# Designing a minibinder against a Eubacteriales cupin protein

The target, a cupin type-2 domain-containing protein from Eubacteriales: MKEVEVLKSAENYSVGNIGKFGELGQYEYYHPLTKFNIPGKVFVGESLDMTSIEMSVQLLKAGGEIPFDHKHKTNEEIYVVIKGNGEFIVDDERIPVKEGSVIRIGTKAKRRWRNNSDSDLIVMVIQGKERSLVNYNVSDGYME

The starting binder, a helical protein of 69 residues: GKTPYQRVREALDRLKEEGESLSPEEAAEIIEILMTGMMVIAVLGDATPEEKELIRESMAAIKEDRERR

Predicted starting complex, target first:
């Protein structure tokens, strides 16, 4: 089973590599409570010691889907379509997506999504605590 | 060992048959198995008609359990 390659773990940064997006099918996420292996999904949060953001990448093969609505209690999410085409259903609204689509979904919206195309769909999912963004754009940065 | 279909079927049957007598913790564990198992069945795009029906039944049972509690 493929694992995230951790290249560096320092006090104030870490570096990893998840490999080529076309090879995501080599990942499985082991769910410790249910003991299922979910194919095509990789998380980086624990391996990179992240504290405020979780990130994963999910492959859906043609016709594949996340077949149920769900919400998050605390974290908002942004979904970034890396490759392919698909469809999100958010609060029962159908939203077609393609490479470059970005979809922010807050804690109050139910969502599910599917690959209604004939090729691979690759989606990066980033979550963070809703309302915790300090500043938009470059405003939090400073020269050092 | 058991297939994802078998595990989801067993969890579904238990939820439907024992639902009213299950503690909130027991129901949550069963529902976690249902949700995770549905993902395993569905993400590769090759679910059979029987597996798709199981997913539909599982979603309905989860909704019914939430409304009952």
């Amino acid at each position: 089973m493929k694992e995230v390659e951790v290249l560096k773990s320092a006090e104030n940064y870490s570096v990893g590599n998840i490999g080529k997006f076309g090879e995501l099918g080599q990942y499985e996420y082991y769910h410790p409570l249910t003991k299922f292996n979910i194919p095509g999904k990789v998380f980086v949060g624990e391996s990179l010691d992240m504290t405020s953001i979780e990130m994963s990448v999910q492959l859906l093969k043609a016709g594949g889907e996340i077949p149920f609505d769900h919400k998050h209690k605390t974290n908002e999410e942004i979904y970034v379509v890396i490759k392919g085409n698909g469809e999100f259903i958010v609060d029962d609204e159908r939203i077609p997506v393609k490479e470059g689509s970005v979809i922010r979904i807050g804690t109050k919206a139910k969502r599910r999504w599917r690959n209604n195309s004939d090729s691979d769909l690759i989606v990066m999912v980033i979550q963070g605590k809703e309302r915790s963004l300090v500043n938009y754009n470059v405003s939090d940065g400073y020269m050092e | 060992g058991k297939t994802p279909y078998q595990r989801v079927r067993e969890a579904l049957d238990r939820l439907k048959e024992e639902g009213e007598s299950l503690s909130p913790e027991e129901a949550a564990e069963i529902i976690e198995i249902l949700m995770t198992g549905m993902m395993v069945i569905a993400v590769l795009g090759d679910a059979t008609p029987e597996e798709k029906e199981l997913i539909r039944e599982s979603m309905a049972a989860i909704k019914e359990d939430r409304e009952r509690r």

The site lay mostly on the target's strands and loops. The binder's second helix ran across target H31, T34, F36, I38 and P39, and also touched target L60, K61 and the stretch from E65 to F68. Helix 1 reached target T34 and F36, while helix 3 met target P67 and F68.

All structures here were computed, and each effect on binding was estimated from the modelled interface rather than measured. Every trial was built on, and compared with, the best design so far, called the reference. Replacements always name binder residues.

## Trial 1: V43→Q/L44→Y/M59→N

Predicted affinity rose with V43→Q/L44→Y/M59→N. Q43, ending helix 2, hydrogen-bonded to the backbone of target P39 and L59, although valine's backbone bond to target K61 disappeared. In the following loop, leucine had touched only target P39, whereas Y44 also reached target L59 and K61 and bonded to the target G40 backbone. In helix 3, N59 traded packing on target F68 for a hydrogen bond to the target P67 backbone. Satisfying exposed backbone groups probably helped, and all three replacements entered the reference.

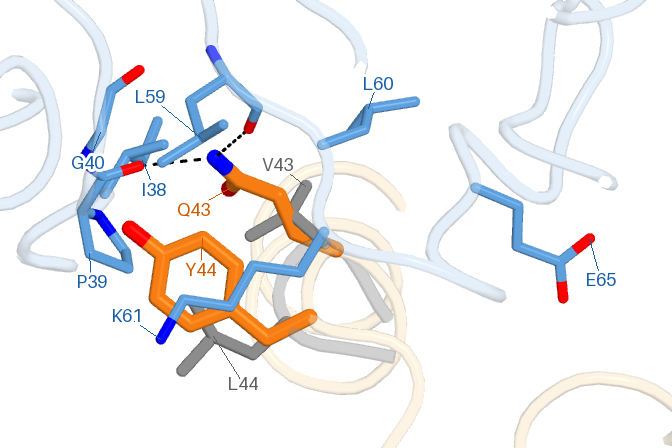
V43→Q and L44→Y beside target P39, G40, L59 and K61, with old side chains gray, new ones orange and target residues blue. In every panel, a dashed line is a polar contact in that particular model; the text follows the consensus of the predictions, so the two can differ.

## Trial 2: E32→D/I33→L/T36→Y/N59→D

E32→D/I33→L/T36→Y/N59→D was expected to hurt binding. In helix 2, the shorter D32 lost glutamate's hydrogen bond to target H31, L33 no longer touched target T34, and Y36 found no partners beyond threonine's. D59 exchanged its backbone bond for a salt bridge with target R112, which apparently did not offset the losses. The reference stood.

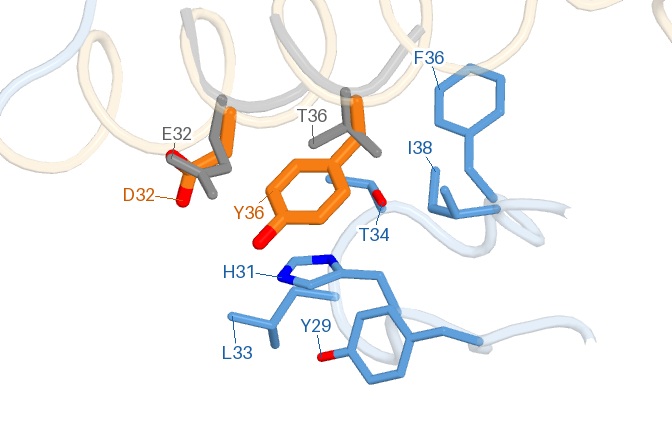
T36→Y and E32→D near target H31, T34, F36 and I38.

## Trial 3: R7→F/M39→E/R66→Q

R7→F/M39→E/R66→Q was predicted to boost binding and was carried forward. Methionine 39, in helix 2, had lain against target I38, I66 and F68. Glutamate kept the latter two contacts while adding a salt bridge to target K41 and a hydrogen bond to target Q58. This pairing was the likeliest source of the gain, since F7 in helix 1 gave up arginine's hydrogen bonds to the target backbone and Q66 made no lasting contact.

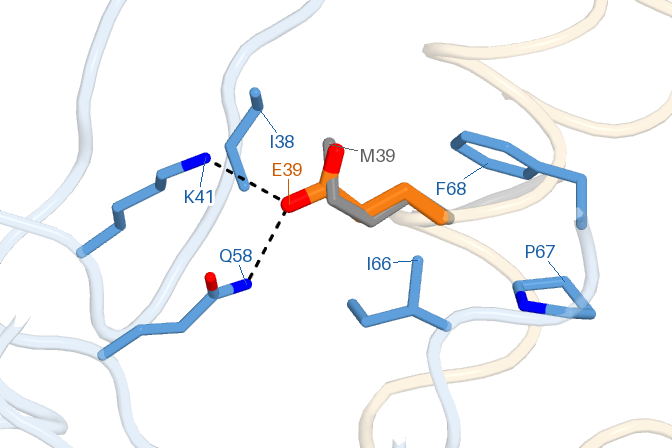
M39→E among target K41, Q58, I66 and F68.

## Trial 4: F7→R/D65→F

F7→R/D65→F was predicted to be advantageous, and both joined the reference. Like phenylalanine, arginine rested on target F36, but it also restored a hydrogen bond to the target T34 backbone. Position 65, in helix 3, had no consistent target contact in either form, so the contacts favored R7 as the explanation without isolating it.

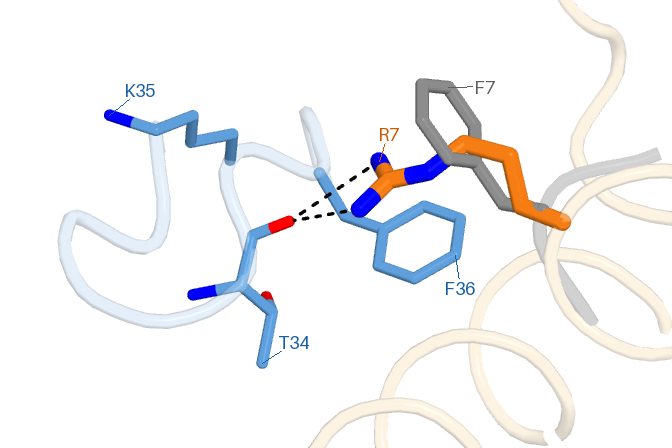
F7→R beside target T34, K35 and F36.

## Trial 5: V8→K/V40→I/Q43→V/Y44→S

Predicted affinity fell sharply with V8→K/V40→I/Q43→V/Y44→S, and the set was dropped. The binder could not be placed reliably, leaving no new contacts to interpret. Serine was probably too small to replace tyrosine against target P39, L59 and K61, but any of the four could have contributed.

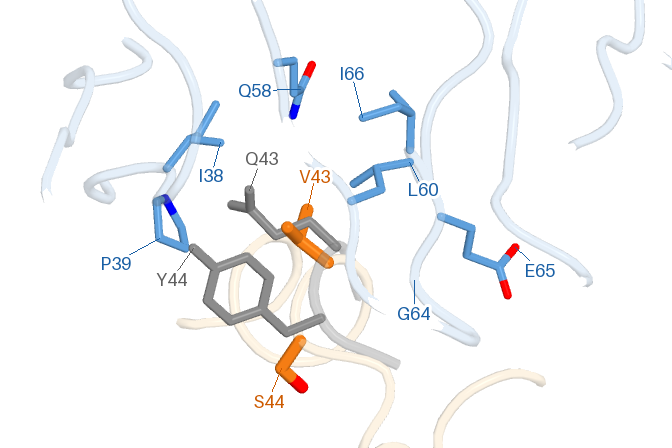
Q43→V and Y44→S near target P39, Q58 and L60.

## Trial 6: M35→I/Q43→I

M35→I/Q43→I was predicted to diminish binding and was not kept. I35, in helix 2, still touched target F68. I43 packed against target P39, Q58 and L60 but made none of glutamine's hydrogen bonds, including the backbone link to target K61 that the reference had by then regained. That loss may have mattered.

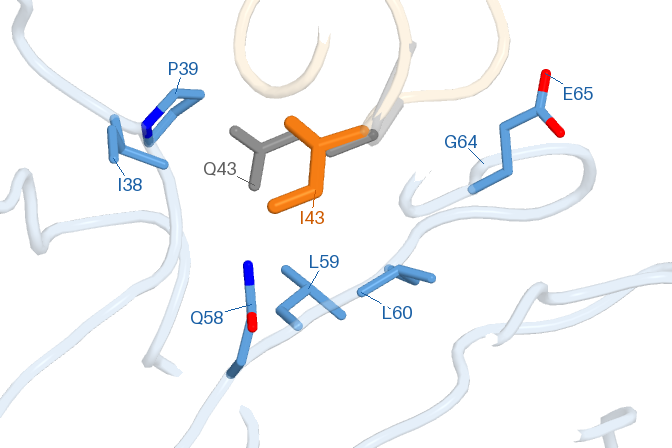
Q43→I beside target P39, Q58, L59 and L60.

## Trial 7: R7→Q/Q43→V

R7→Q/Q43→V was predicted to be tolerated, with essentially no change, so the reference remained. Q7 lost the bond to target T34. V43 gave up the bonds to target P39 and L59, yet packed on target P39 and L60 and, unlike isoleucine, preserved the backbone link to target K61. The two effects may have been small or may have cancelled.

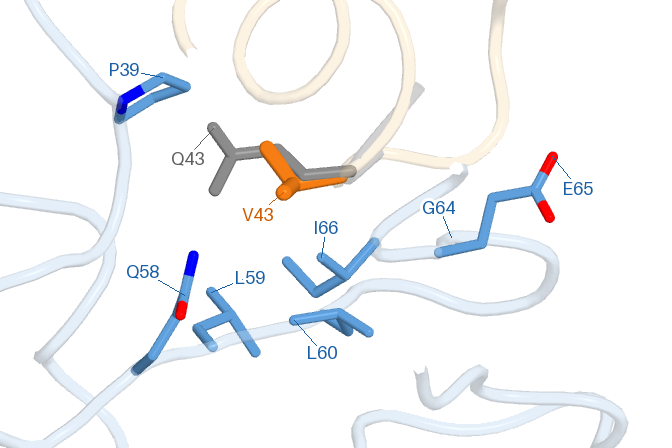
Q43→V near target P39, L59 and L60.

## Trial 8: E39→D/Y44→L

E39→D/Y44→L was predicted to be severely damaging and was discarded. Aspartate carried the same charge but, being one carbon shorter, lost the pairing with target K41 and Q58 and only grazed the surface. L44 touched target P39 and K61 but lost target L59 and the bond to target G40. Reach seemed important at both positions.

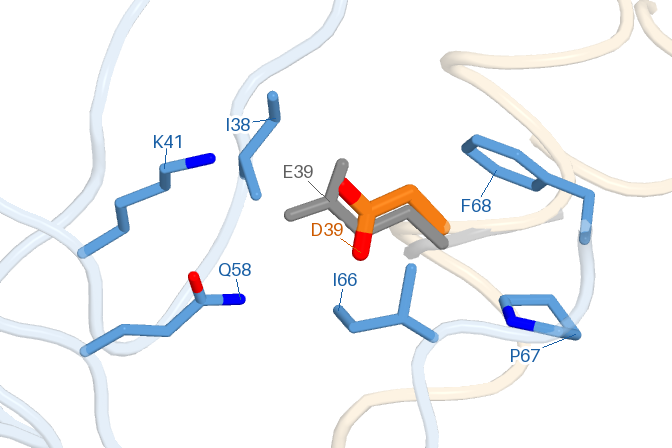
E39→D near target K41, Q58 and I66.

## Trial 9: T36→V/E39→D/G45→N

With T36→V/E39→D/G45→N, predicted affinity dropped steeply, leaving the reference in place. V36 kept all of threonine's neighbors, and N45 in the loop held no contact. D39 again missed target K41 and Q58, while binder Q43 shifted from target P39 toward target Q58. Because Y44 was present this time, suspicion of the short aspartate grew.

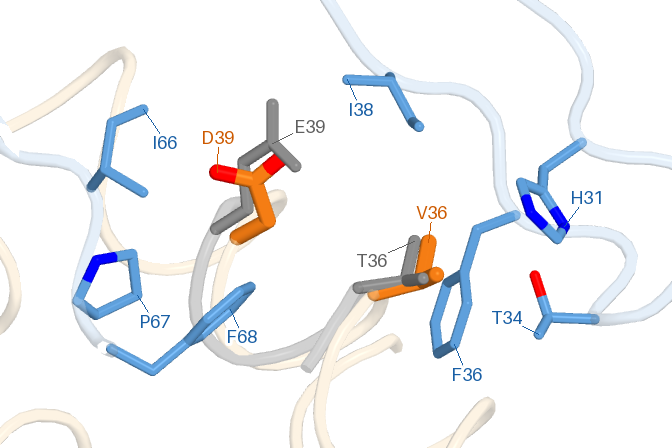
T36→V and E39→D near target F36, I38, I66 and F68.

## Trial 10: P4→V/P24→D/Q43→V/A60→K

P4→V/P24→D/Q43→V/A60→K was expected to help binding and became the reference. V4, in helix 1, touched target F36 as proline had. V43 again traded polar bonds for packing on target L60 while retaining the link to target K61. Positions 24 and 60, in helices 2 and 3, stayed clear of the target. The contacts did not clearly explain the gain, which might have involved the binder's own helices.

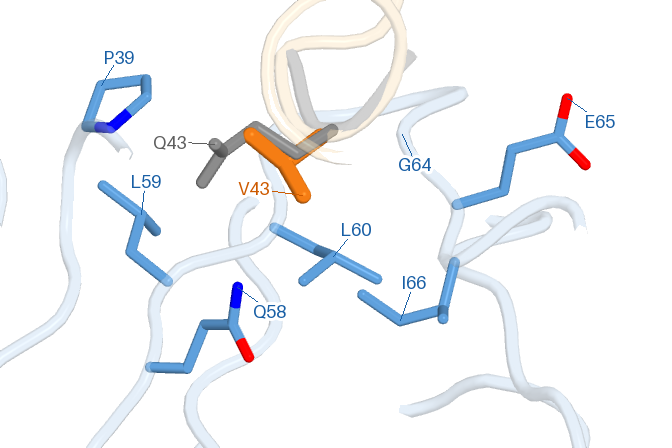
Q43→V beside target P39, L59 and L60.

## Trial 11: V8→K/E39→R/Y44→K

V8→K/E39→R/Y44→K was predicted to diminish binding greatly and was set aside. R39 still bonded to target Q58 but put a positive charge beside target K41, probably turning attraction into repulsion. K44 retained only target P39 from tyrosine's broad footprint. Position 8, in helix 1, merely brushed target F36 before and after.

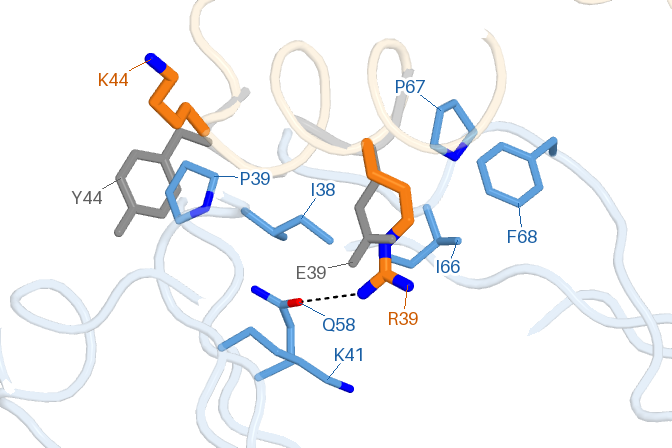
E39→R and Y44→K near target P39, K41 and Q58.

## Trial 12: V40→T/I55→K

Predicted affinity fell with V40→T/I55→K, so neither was retained. Valine, in helix 2, had packed on target F36 and I38. The similarly shaped but polar threonine hardly touched them, and binder T36 lost both as well. In helix 3, K55 stayed on target P67 and added a salt bridge to target E65, seemingly too little to repay the loosened hydrophobic patch.

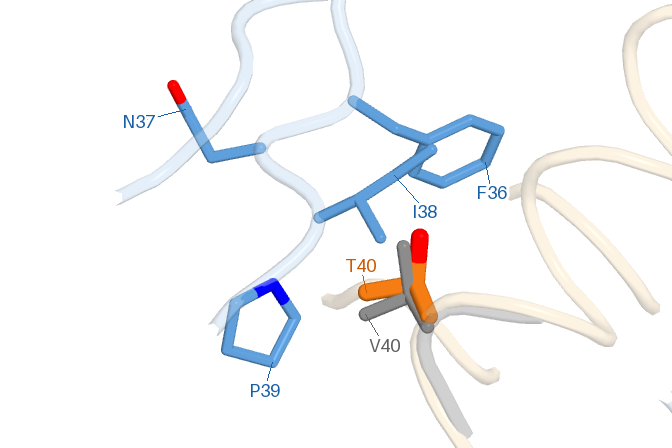
V40→T beside target F36, N37, I38 and P39.

## Trial 13: R7→H/A42→L/V43→P

R7→H/A42→L/V43→P was expected to hurt badly, and the reference held. H7 lost the bond to target T34. L42 and P43 kept their predecessors' contacts, but binder I55 and N59 both let go of target P67. The bulkier leucine may have displaced helix 3, or proline may have strained the end of helix 2.

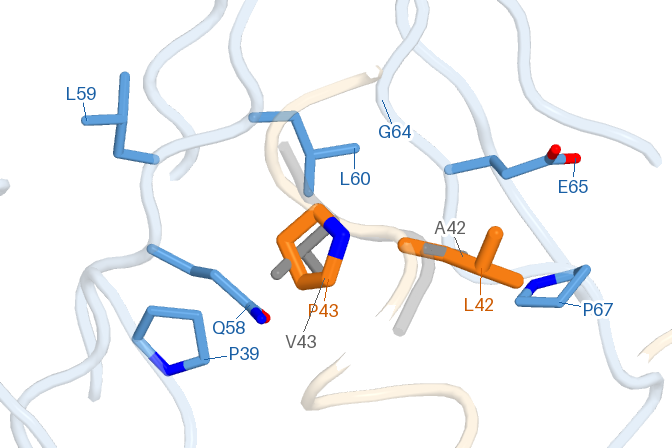
V43→P and A42→L near target P39, L60, E65 and P67.

## Trial 14: E39→S/V43→M

E39→S/V43→M was predicted to be damaging and was not adopted. Serine, short and uncharged, lost the bonds to target K41 and Q58. M43 extended its packing to target I38 and Q58, perhaps compensating in part, while binder V40 slipped off target F36.

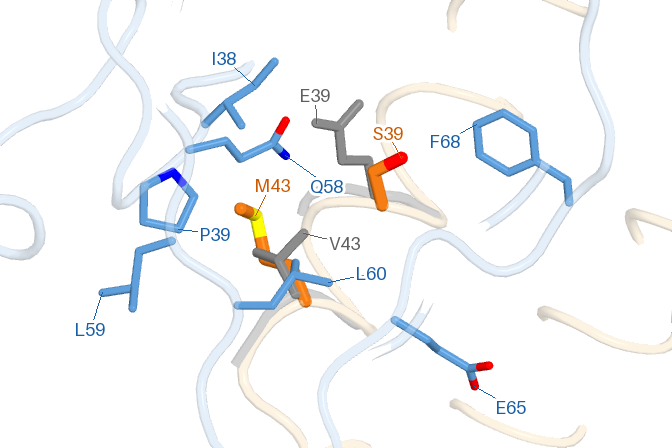
V43→M and E39→S near target I38, P39, Q58 and L60.

## Trial 15: T36→N/M38→Y/I55→M/N59→Y

A large fall in predicted affinity followed T36→N/M38→Y/I55→M/N59→Y, which was rejected. N36 bonded to target H31 and T34 but left target I38. Y38, in helix 2, added target P67 to its contact with target F68. Meanwhile M55 lost target P67, and Y59 replaced its backbone bond there with packing on target F68. Two new rings may have crowded helix 3 out of position.

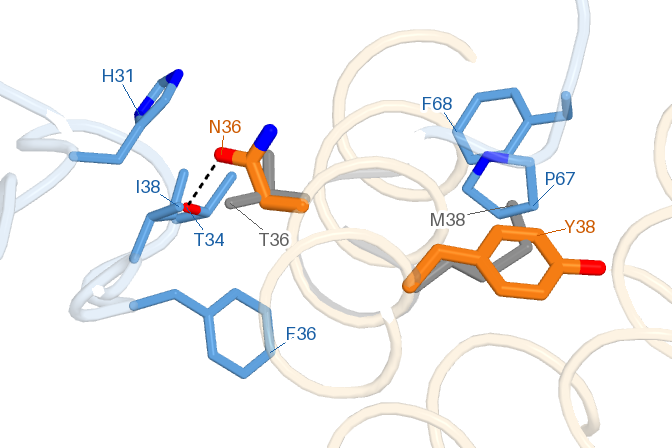
T36→N and M38→Y near target H31, T34, P67 and F68.

## Trial 16: R7→F/E32→R/M35→I

R7→F/E32→R/M35→I lowered predicted affinity, and the reference was unchanged. F7 and R32 gave up hydrogen bonds to target T34 and H31, respectively, though R32 gained packing on target L33. I35 still met target F68. The lost bonds offered a plausible cause, but I35 had also featured in the decline of trial 6.

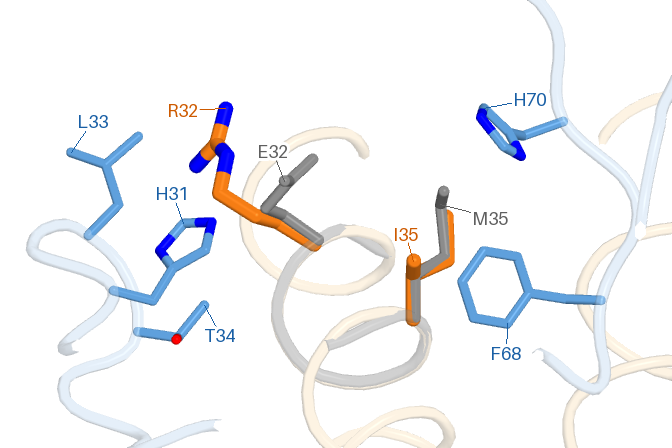
E32→R and M35→I near target H31, L33, T34 and F68.

## Trial 17: E39→I/V40→R/Y44→R/N59→L

E39→I/V40→R/Y44→R/N59→L was predicted to be highly damaging and was left behind. Nonpolar I39 and L59 touched target F68 but could not make the polar bonds to target K41, Q58 and P67. R40 bonded to the target N37 backbone while abandoning target I38, and R44 kept only target P39. Binder V43 also lost its link to target K61, so the cost was probably shared.

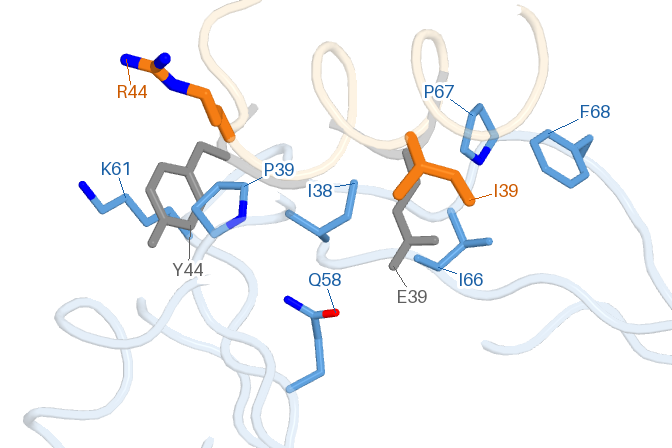
E39→I and Y44→R near target P39, Q58, K61 and F68.

## The final design and what the target wants

The best design came from trial 10: GKTVYQRVREALDRLKEEGESLSDEEAAEIIEILMTGMEVIAVYGDATPEEKELIRESNKAIKEFQERR

It differed from the start by P4→V/P24→D/M39→E/L44→Y/M59→N/A60→K/D65→F/R66→Q. Its predicted binding was far better, and its interface was modelled with confidence.

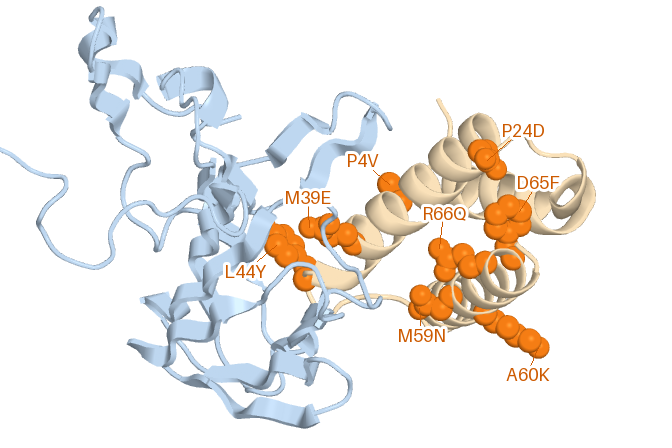
The final complex, with the target pale blue, the binder pale orange and side chains that differ from the start as orange spheres.

Although no replacement was tested alone, the predictions most consistently favored glutamate at binder position 39, long enough to reach target K41 and Q58, and tyrosine at 44, covering target P39, L59 and K61 while bonding to the target G40 backbone. They also favored R7, E32 and N59 as hydrogen-bond partners for target T34, H31 and P67.

Between these anchors, the favored binder supplied close packing: I33, T36 and V40 around target F36, M35 and M38 on target F68, and A42 and I55 on target P67. Valine or glutamine suited position 43, with the backbone bond to target K61 intact.

The predictions argued against short, nonpolar or positive residues at 39, removing the tyrosine at 44, polar residues at 40 and, more tentatively, extra bulk beside target P67 or proline at 43. New salt bridges at the edge of the site did not rescue designs that lost established contacts.